Reshaping a nanobody against SepF

SepF is a bacterial cell division protein, and the version here comes from the Acholeplasmataceae.

Target sequence: MARKGFKFTEYKDLTGKQKKKSRSLLTSYDRMKYYTVSYGTEAEIFDIANFVLSGRPVLANFNDIPSKEANQMLSFLAGVVYATEGEICQISDTLFLFARKEEYEDGSLYQYIQDTK

Starting nanobody: DVQLVESGGGSVQAGGSLRLSCAASGRTDDIFRVAWFRQAPGKEREFVVAITRVIGSTSYADSVKGRFTISVDNAKDTVYLQMNSLKPEDTAVYYCAATESFNSDSDEYDYWGLGTQVTVSS

The site on SepF combines a helical stretch from Ser67 to Ala78, strand residues Ile88, Gln90 and Phe96, and loops that include Asp93 and Thr94. Numbering runs sequentially along each chain, without an antibody scheme. All structures and outcomes here come from computation, with nothing measured at the bench. Each variant is made from the best design so far, called the reference, and compared with it.

What does D30N + E100Q do to the starting nanobody? Prediction: it ranks far worse. No reliable binding pose emerges. Asp30 in CDR1 and Glu100 in CDR3 both lie against the target's Lys68, so neutralizing them may remove a useful attraction to its positive charge.

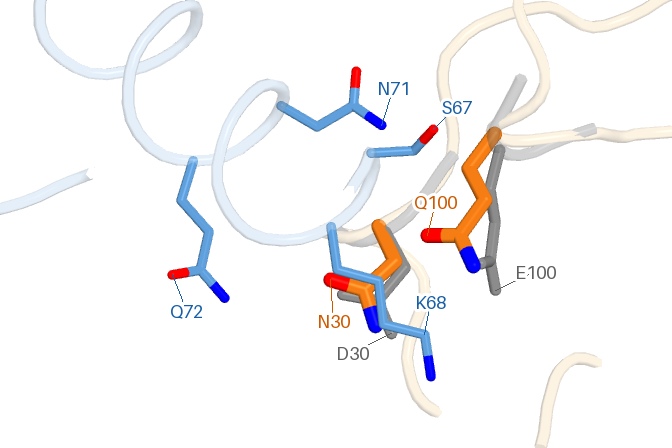
D30N + E100Q laid onto the earlier pose near the target's Ser67, Lys68 and Asn71, with old side chains gray, new ones orange and target residues blue. These views use one predicted model apiece and draw its polar contacts as dashes; the text follows the consensus of the predictions, so the two can differ.

How does R53V + S101N fare? Prediction: it comes out far behind. The complex cannot be placed with confidence. Arg53 in CDR2 only grazes the target's Ser75, as Ser101 in CDR3 does its Ser67, and such faint contacts do not explain the drop.

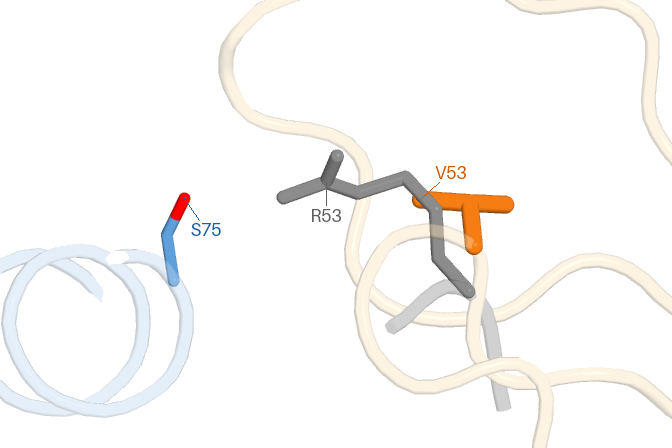
R53V beside the target's Ser75.

What about the aromatic pair I31W + R53F? Prediction: far worse, with no dependable pose. Ile31 in CDR1 and Arg53 sit at the fringe, by the target's Asn71 and Ser75 respectively. Large rings may not fit there, or the arginine may help shape its loop.

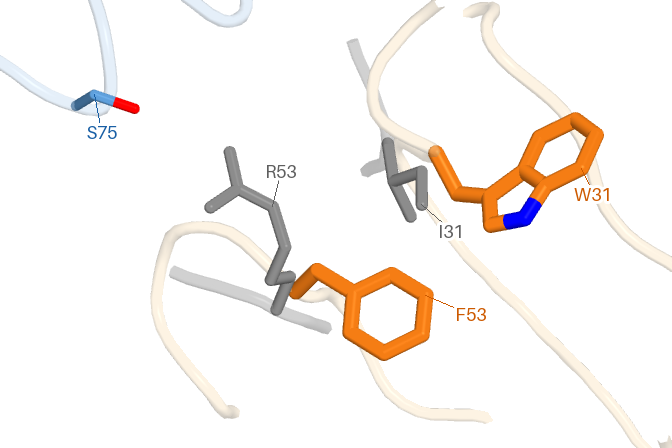
I31W + R53F, with the target's Ser75.

Where does F102L + N103H, in CDR3, land? Prediction: it ranks better and becomes the reference. Phe102 rested on the target's Ala70, Asn71, Leu74, Asp93 and Phe96. Leucine keeps Ala70 and Phe96, adds Ser67 and Thr94, and hydrogen-bonds through its backbone to Ser67. His103, like the asparagine before it, touches only lightly.

In CDR1, Ile31 gains a backbone hydrogen bond to the target's Asn71, while Asp30 and Phe32 lose their packing on its Lys68 and Gln90. The smaller leucine may let the loops settle differently, though the two substitutions cannot be separated.

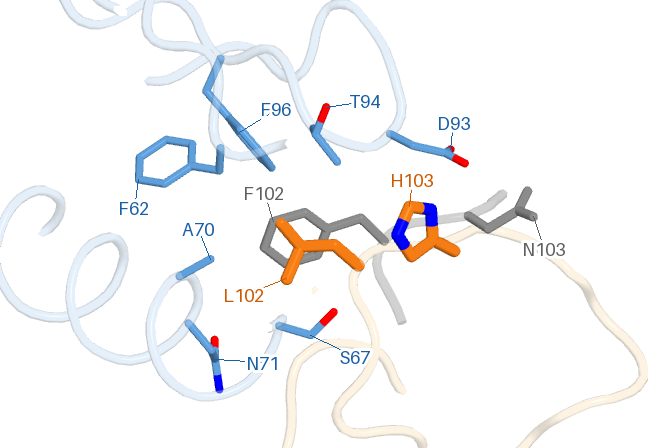
F102L + N103H among the target's Ser67, Ala70, Asp93, Thr94 and Phe96.

What happens with V54P + E100D + S101F? Prediction: the variant falls far behind. It has no trustworthy pose. Val54 in CDR2 rests on the target's Ser75, while Glu100 and Ser101 now just brush its Ser67. Proline could distort CDR2, but the CDR3 substitutions may also contribute.

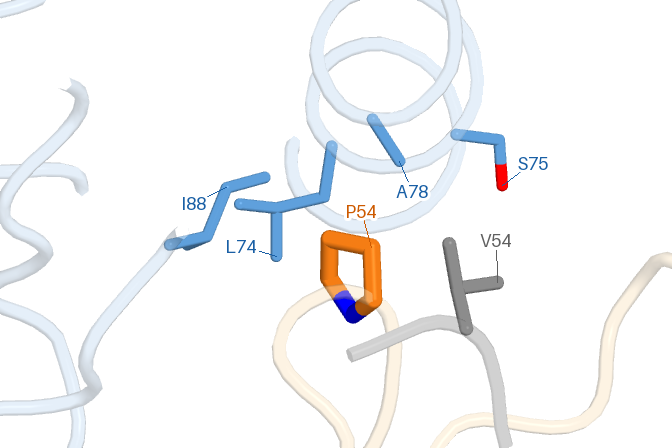
V54P laid onto the earlier pose by the target's Leu74, Ser75 and Ala78.

And V54I + S101Y? Prediction: this ranks far worse too. Its placement is uncertain. Isoleucine adds only one carbon against the target's Ser75, whereas tyrosine adds a whole ring near its Ser67. Either spot may be short of room.

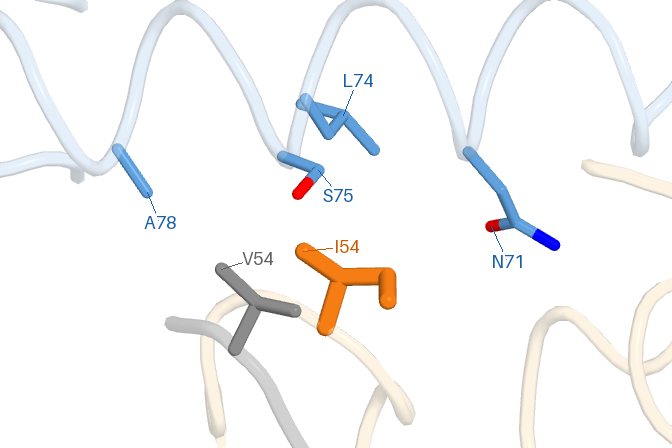
V54I next to the target's Leu74, Ser75 and Ala78.

How does F32S + S57M compare? Prediction: far behind the reference, without a credible pose. Phe32 in CDR1 covers the target's Asn71, Leu74 and Phe96, and serine is too small and polar to replace that packing. This seems the likelier cause, since Ser57 in CDR2 hardly reaches the target's Gln90.

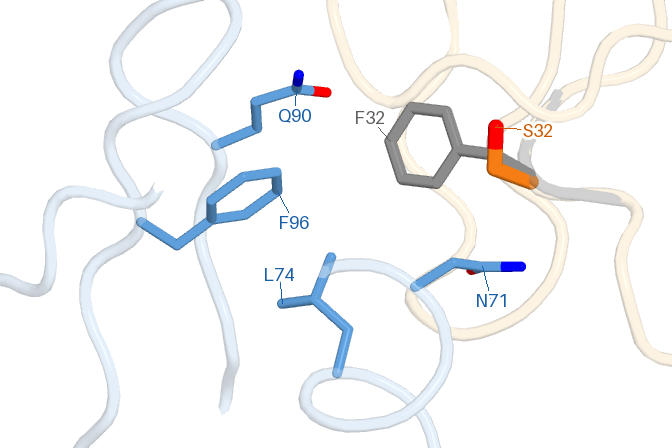
F32S laid onto the earlier pose, facing the target's Asn71, Leu74 and Phe96.

What comes of I31Y + S101D + S104V? Prediction: a far worse ranking. No convincing complex forms. Ser104 in CDR3 hydrogen-bonds to the target's Asp93 through both backbone and side chain, and valine has no hydroxyl to offer. Tyrosine might also disturb the Ile31 backbone bond to the target's Asn71, while aspartate puts a charge near its Ser67.

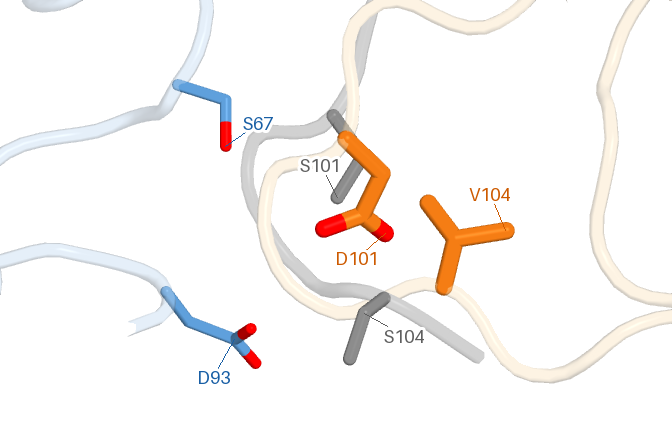
S101D + S104V laid onto the earlier pose near the target's Ser67 and Asp93.

What does T52I + S106D bring? Prediction: it comes out ahead and takes over as the reference. Thr52 in CDR2 scarcely met the target's Gln90, but isoleucine packs against it, and nearby Val54 gains contact with the target's Leu74. Position 106 in CDR3 makes no lasting contact either way. Snugger CDR2 packing is a plausible reason, although T52I is not tested alone.

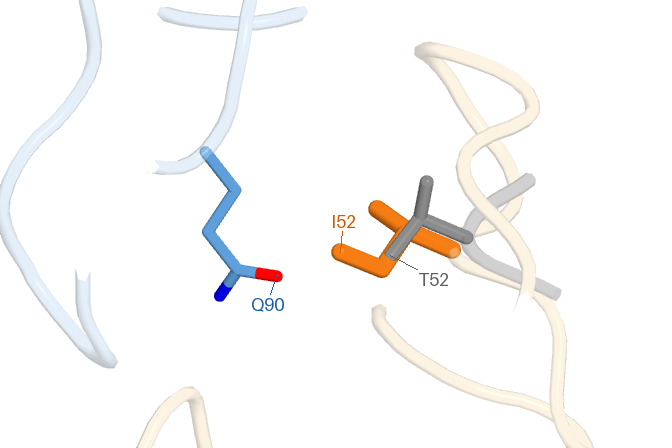
T52I beside the target's Gln90.

How does D30E + D105T rank? Prediction: far worse. The local chemistry looks attractive: Asp30 simply leaned on the target's Lys68, while glutamate adds a salt bridge to it and a backbone hydrogen bond to Asn71. Thr105 also removes a CDR3 negative charge close to the target's Asp93. Yet Ile52 comes off the target's Gln90, and the contacts do not fully account for so large a fall.

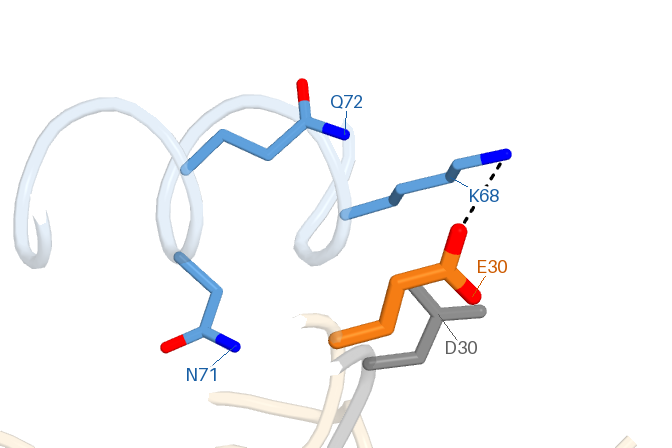
D30E by the target's Lys68 and Asn71.

What about I52F + D105K? Prediction: it trails far behind. No pose is well supported. Lysine should complement the target's Asp93, but phenylalanine may be too bulky where Ile52 meets the target's Gln90. Alternatively, Asp105 may support its own loop, since both variants replacing it do badly.

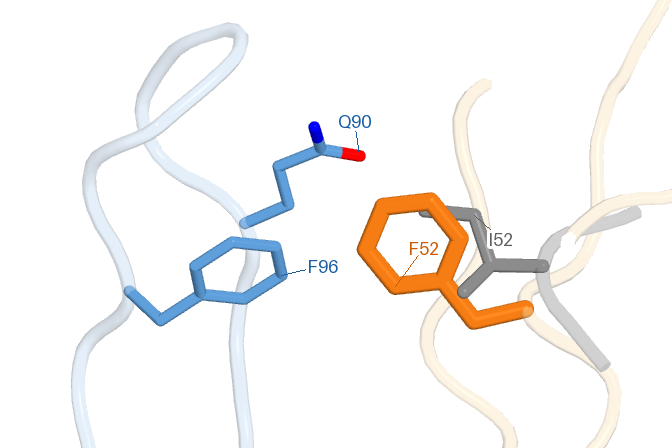
I52F near the target's Gln90 and Phe96.

What is the effect of F32G + L102P? Prediction: the variant ranks far worse. Its pose is unresolved. Glycine removes the ring lying on the target's Asn71 and Phe96. Proline constrains the backbone where Leu102 bonds to the target's Ser67, and it has less reach toward Phe96. Both substitutions probably strip hydrophobic cover from the same patch.

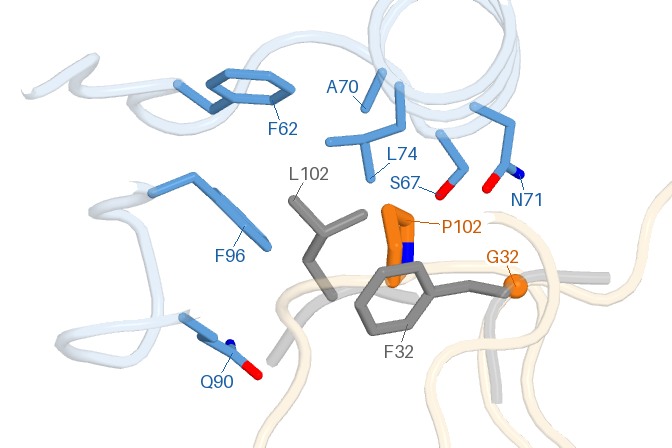
F32G + L102P around the target's Ser67, Ala70, Asn71 and Phe96.

Where does S101T + S104K end up? Prediction: far behind. Threonine skims the target's Ser67 just as serine did. Lys104 might be expected to pair with the target's Asp93, but it lies against Gln90 instead, and the serine's hydrogen bonds disappear. Asp29 in CDR1 also loses a backbone bond to the target's Asn71. An opposite charge seems a poor replacement for a well-placed hydroxyl.

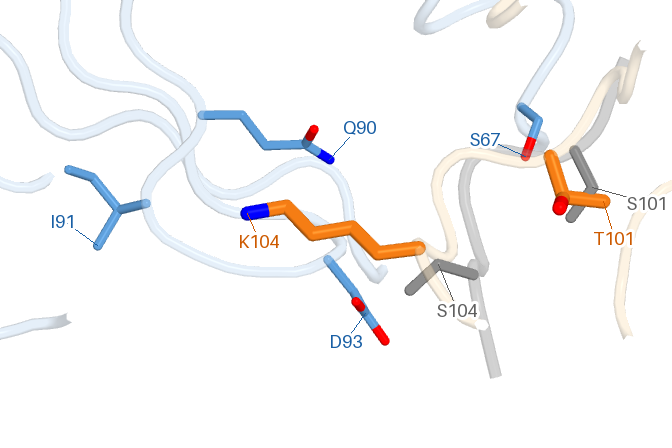
S101T + S104K with the target's Ser67, Gln90 and Asp93.

How does I55S + S104G do? Prediction: it ranks far below the reference, with no reliable placement. Ile55 in CDR2 sits on the target's hydrophobic Ile88 and Phe96, which serine would cover poorly. Glycine meanwhile removes the hydroxyl that bonds to the target's Asp93. Either loss could be responsible.

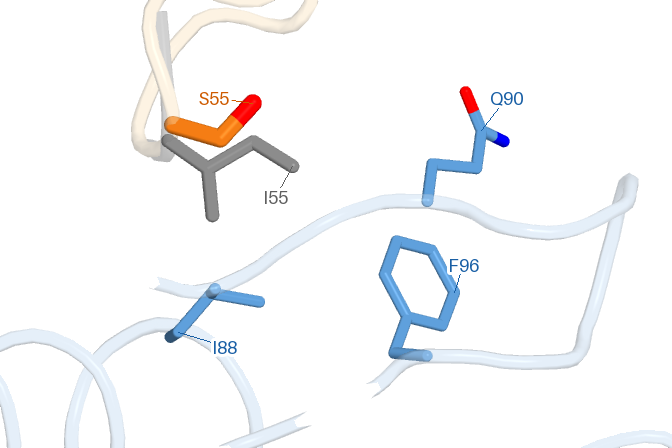
I55S laid onto the earlier pose by the target's Ile88, Gln90 and Phe96.

What follows from F32Y + L102I? Prediction: it comes out far behind. Ile102 keeps the leucine's contacts, and His103 gains packing on the target's Asn63 and a hydrogen bond to its Ile65 backbone. Tyr32, however, retains the target's Asn71 while losing Phe96. Asp29 and Ile31 give up their backbone bonds to Asn71, and Ile52 leaves the target's Gln90. The added hydroxyl may displace CDR1, though the isoleucine could play a part.

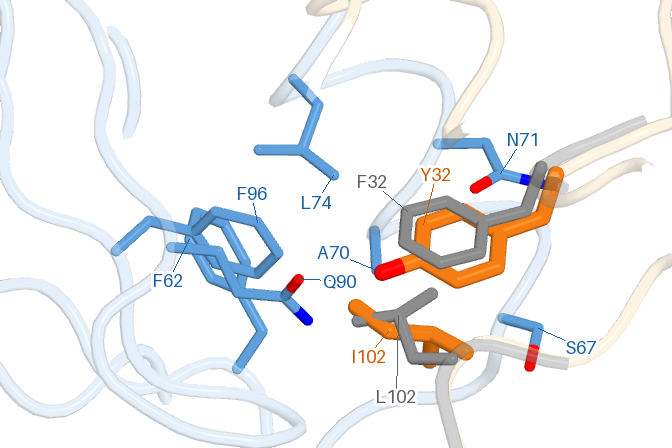
F32Y + L102I among the target's Ser67, Ala70, Asn71 and Phe96.

What does D29N + R33M + G56R change? Prediction: it ranks better, and all three substitutions are kept. Asn29 preserves the aspartate's backbone hydrogen bond to the target's Asn71. Positions 33 in CDR1 and 56 in CDR2 have no persistent target contact before or after, so the contacts leave this gain unexplained.

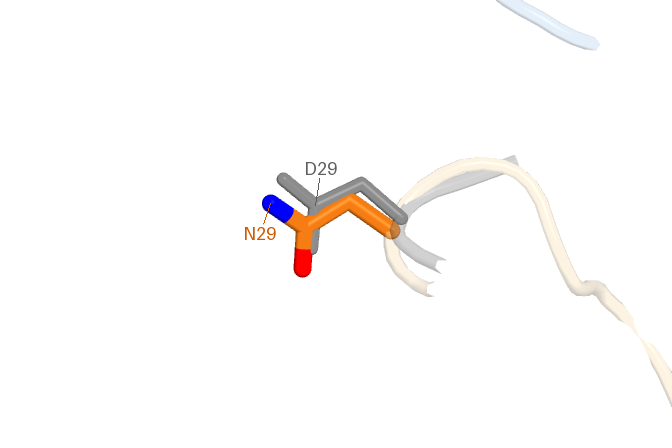
D29N, with the old binder laid onto the new pose and no target residue close enough to draw.

The best design overall carries D29N + R33M + T52I + G56R + F102L + N103H + S106D. It ranks far better than the start, and its predicted interface is moderately confident.

Final nanobody: DVQLVESGGGSVQAGGSLRLSCAASGRTNDIFMVAWFRQAPGKEREFVVAIIRVIRSTSYADSVKGRFTISVDNAKDTVYLQMNSLKPEDTAVYYCAATESLHSDDDEYDYWGLGTQVTVSS

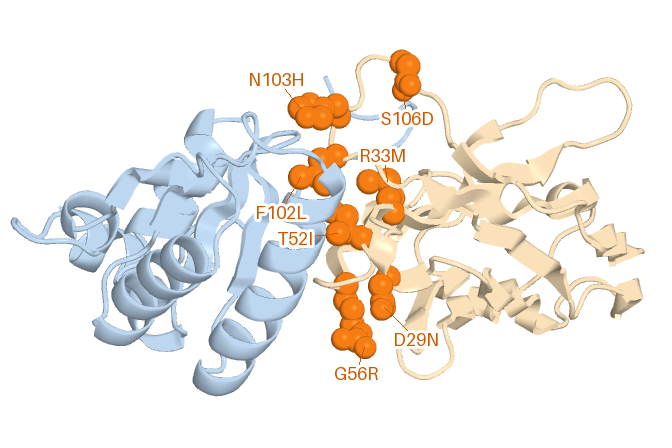
The final complex, with the target pale blue, the nanobody pale orange and side chains that differ from the start as orange spheres.

For this target, the predictions favor hydrophobic cover over its Phe96, supplied by the nanobody's Phe32, Ile55 and Leu102. Medium-sized aliphatic side chains suit CDR2, with Ile52 on the target's Gln90 and Val54 on its Leu74 and Ser75. Around this core, the backbone of nanobody residues 29 to 31 bonds to the target's Asn71, and that of Leu102 to its Ser67. The nanobody's acidic Asp30 lies against the target's Lys68, and Ser104 offers a small hydroxyl to the target's Asp93.

The predictions argue against small or polar replacements at nanobody positions 32 and 55, proline at 54 or 102, anything larger than serine at 101, and losing Ser104. They also disfavor adding a charge pair at the cost of existing packing or hydrogen bonds. Every variant combines substitutions, so these preferences for individual positions remain inferences.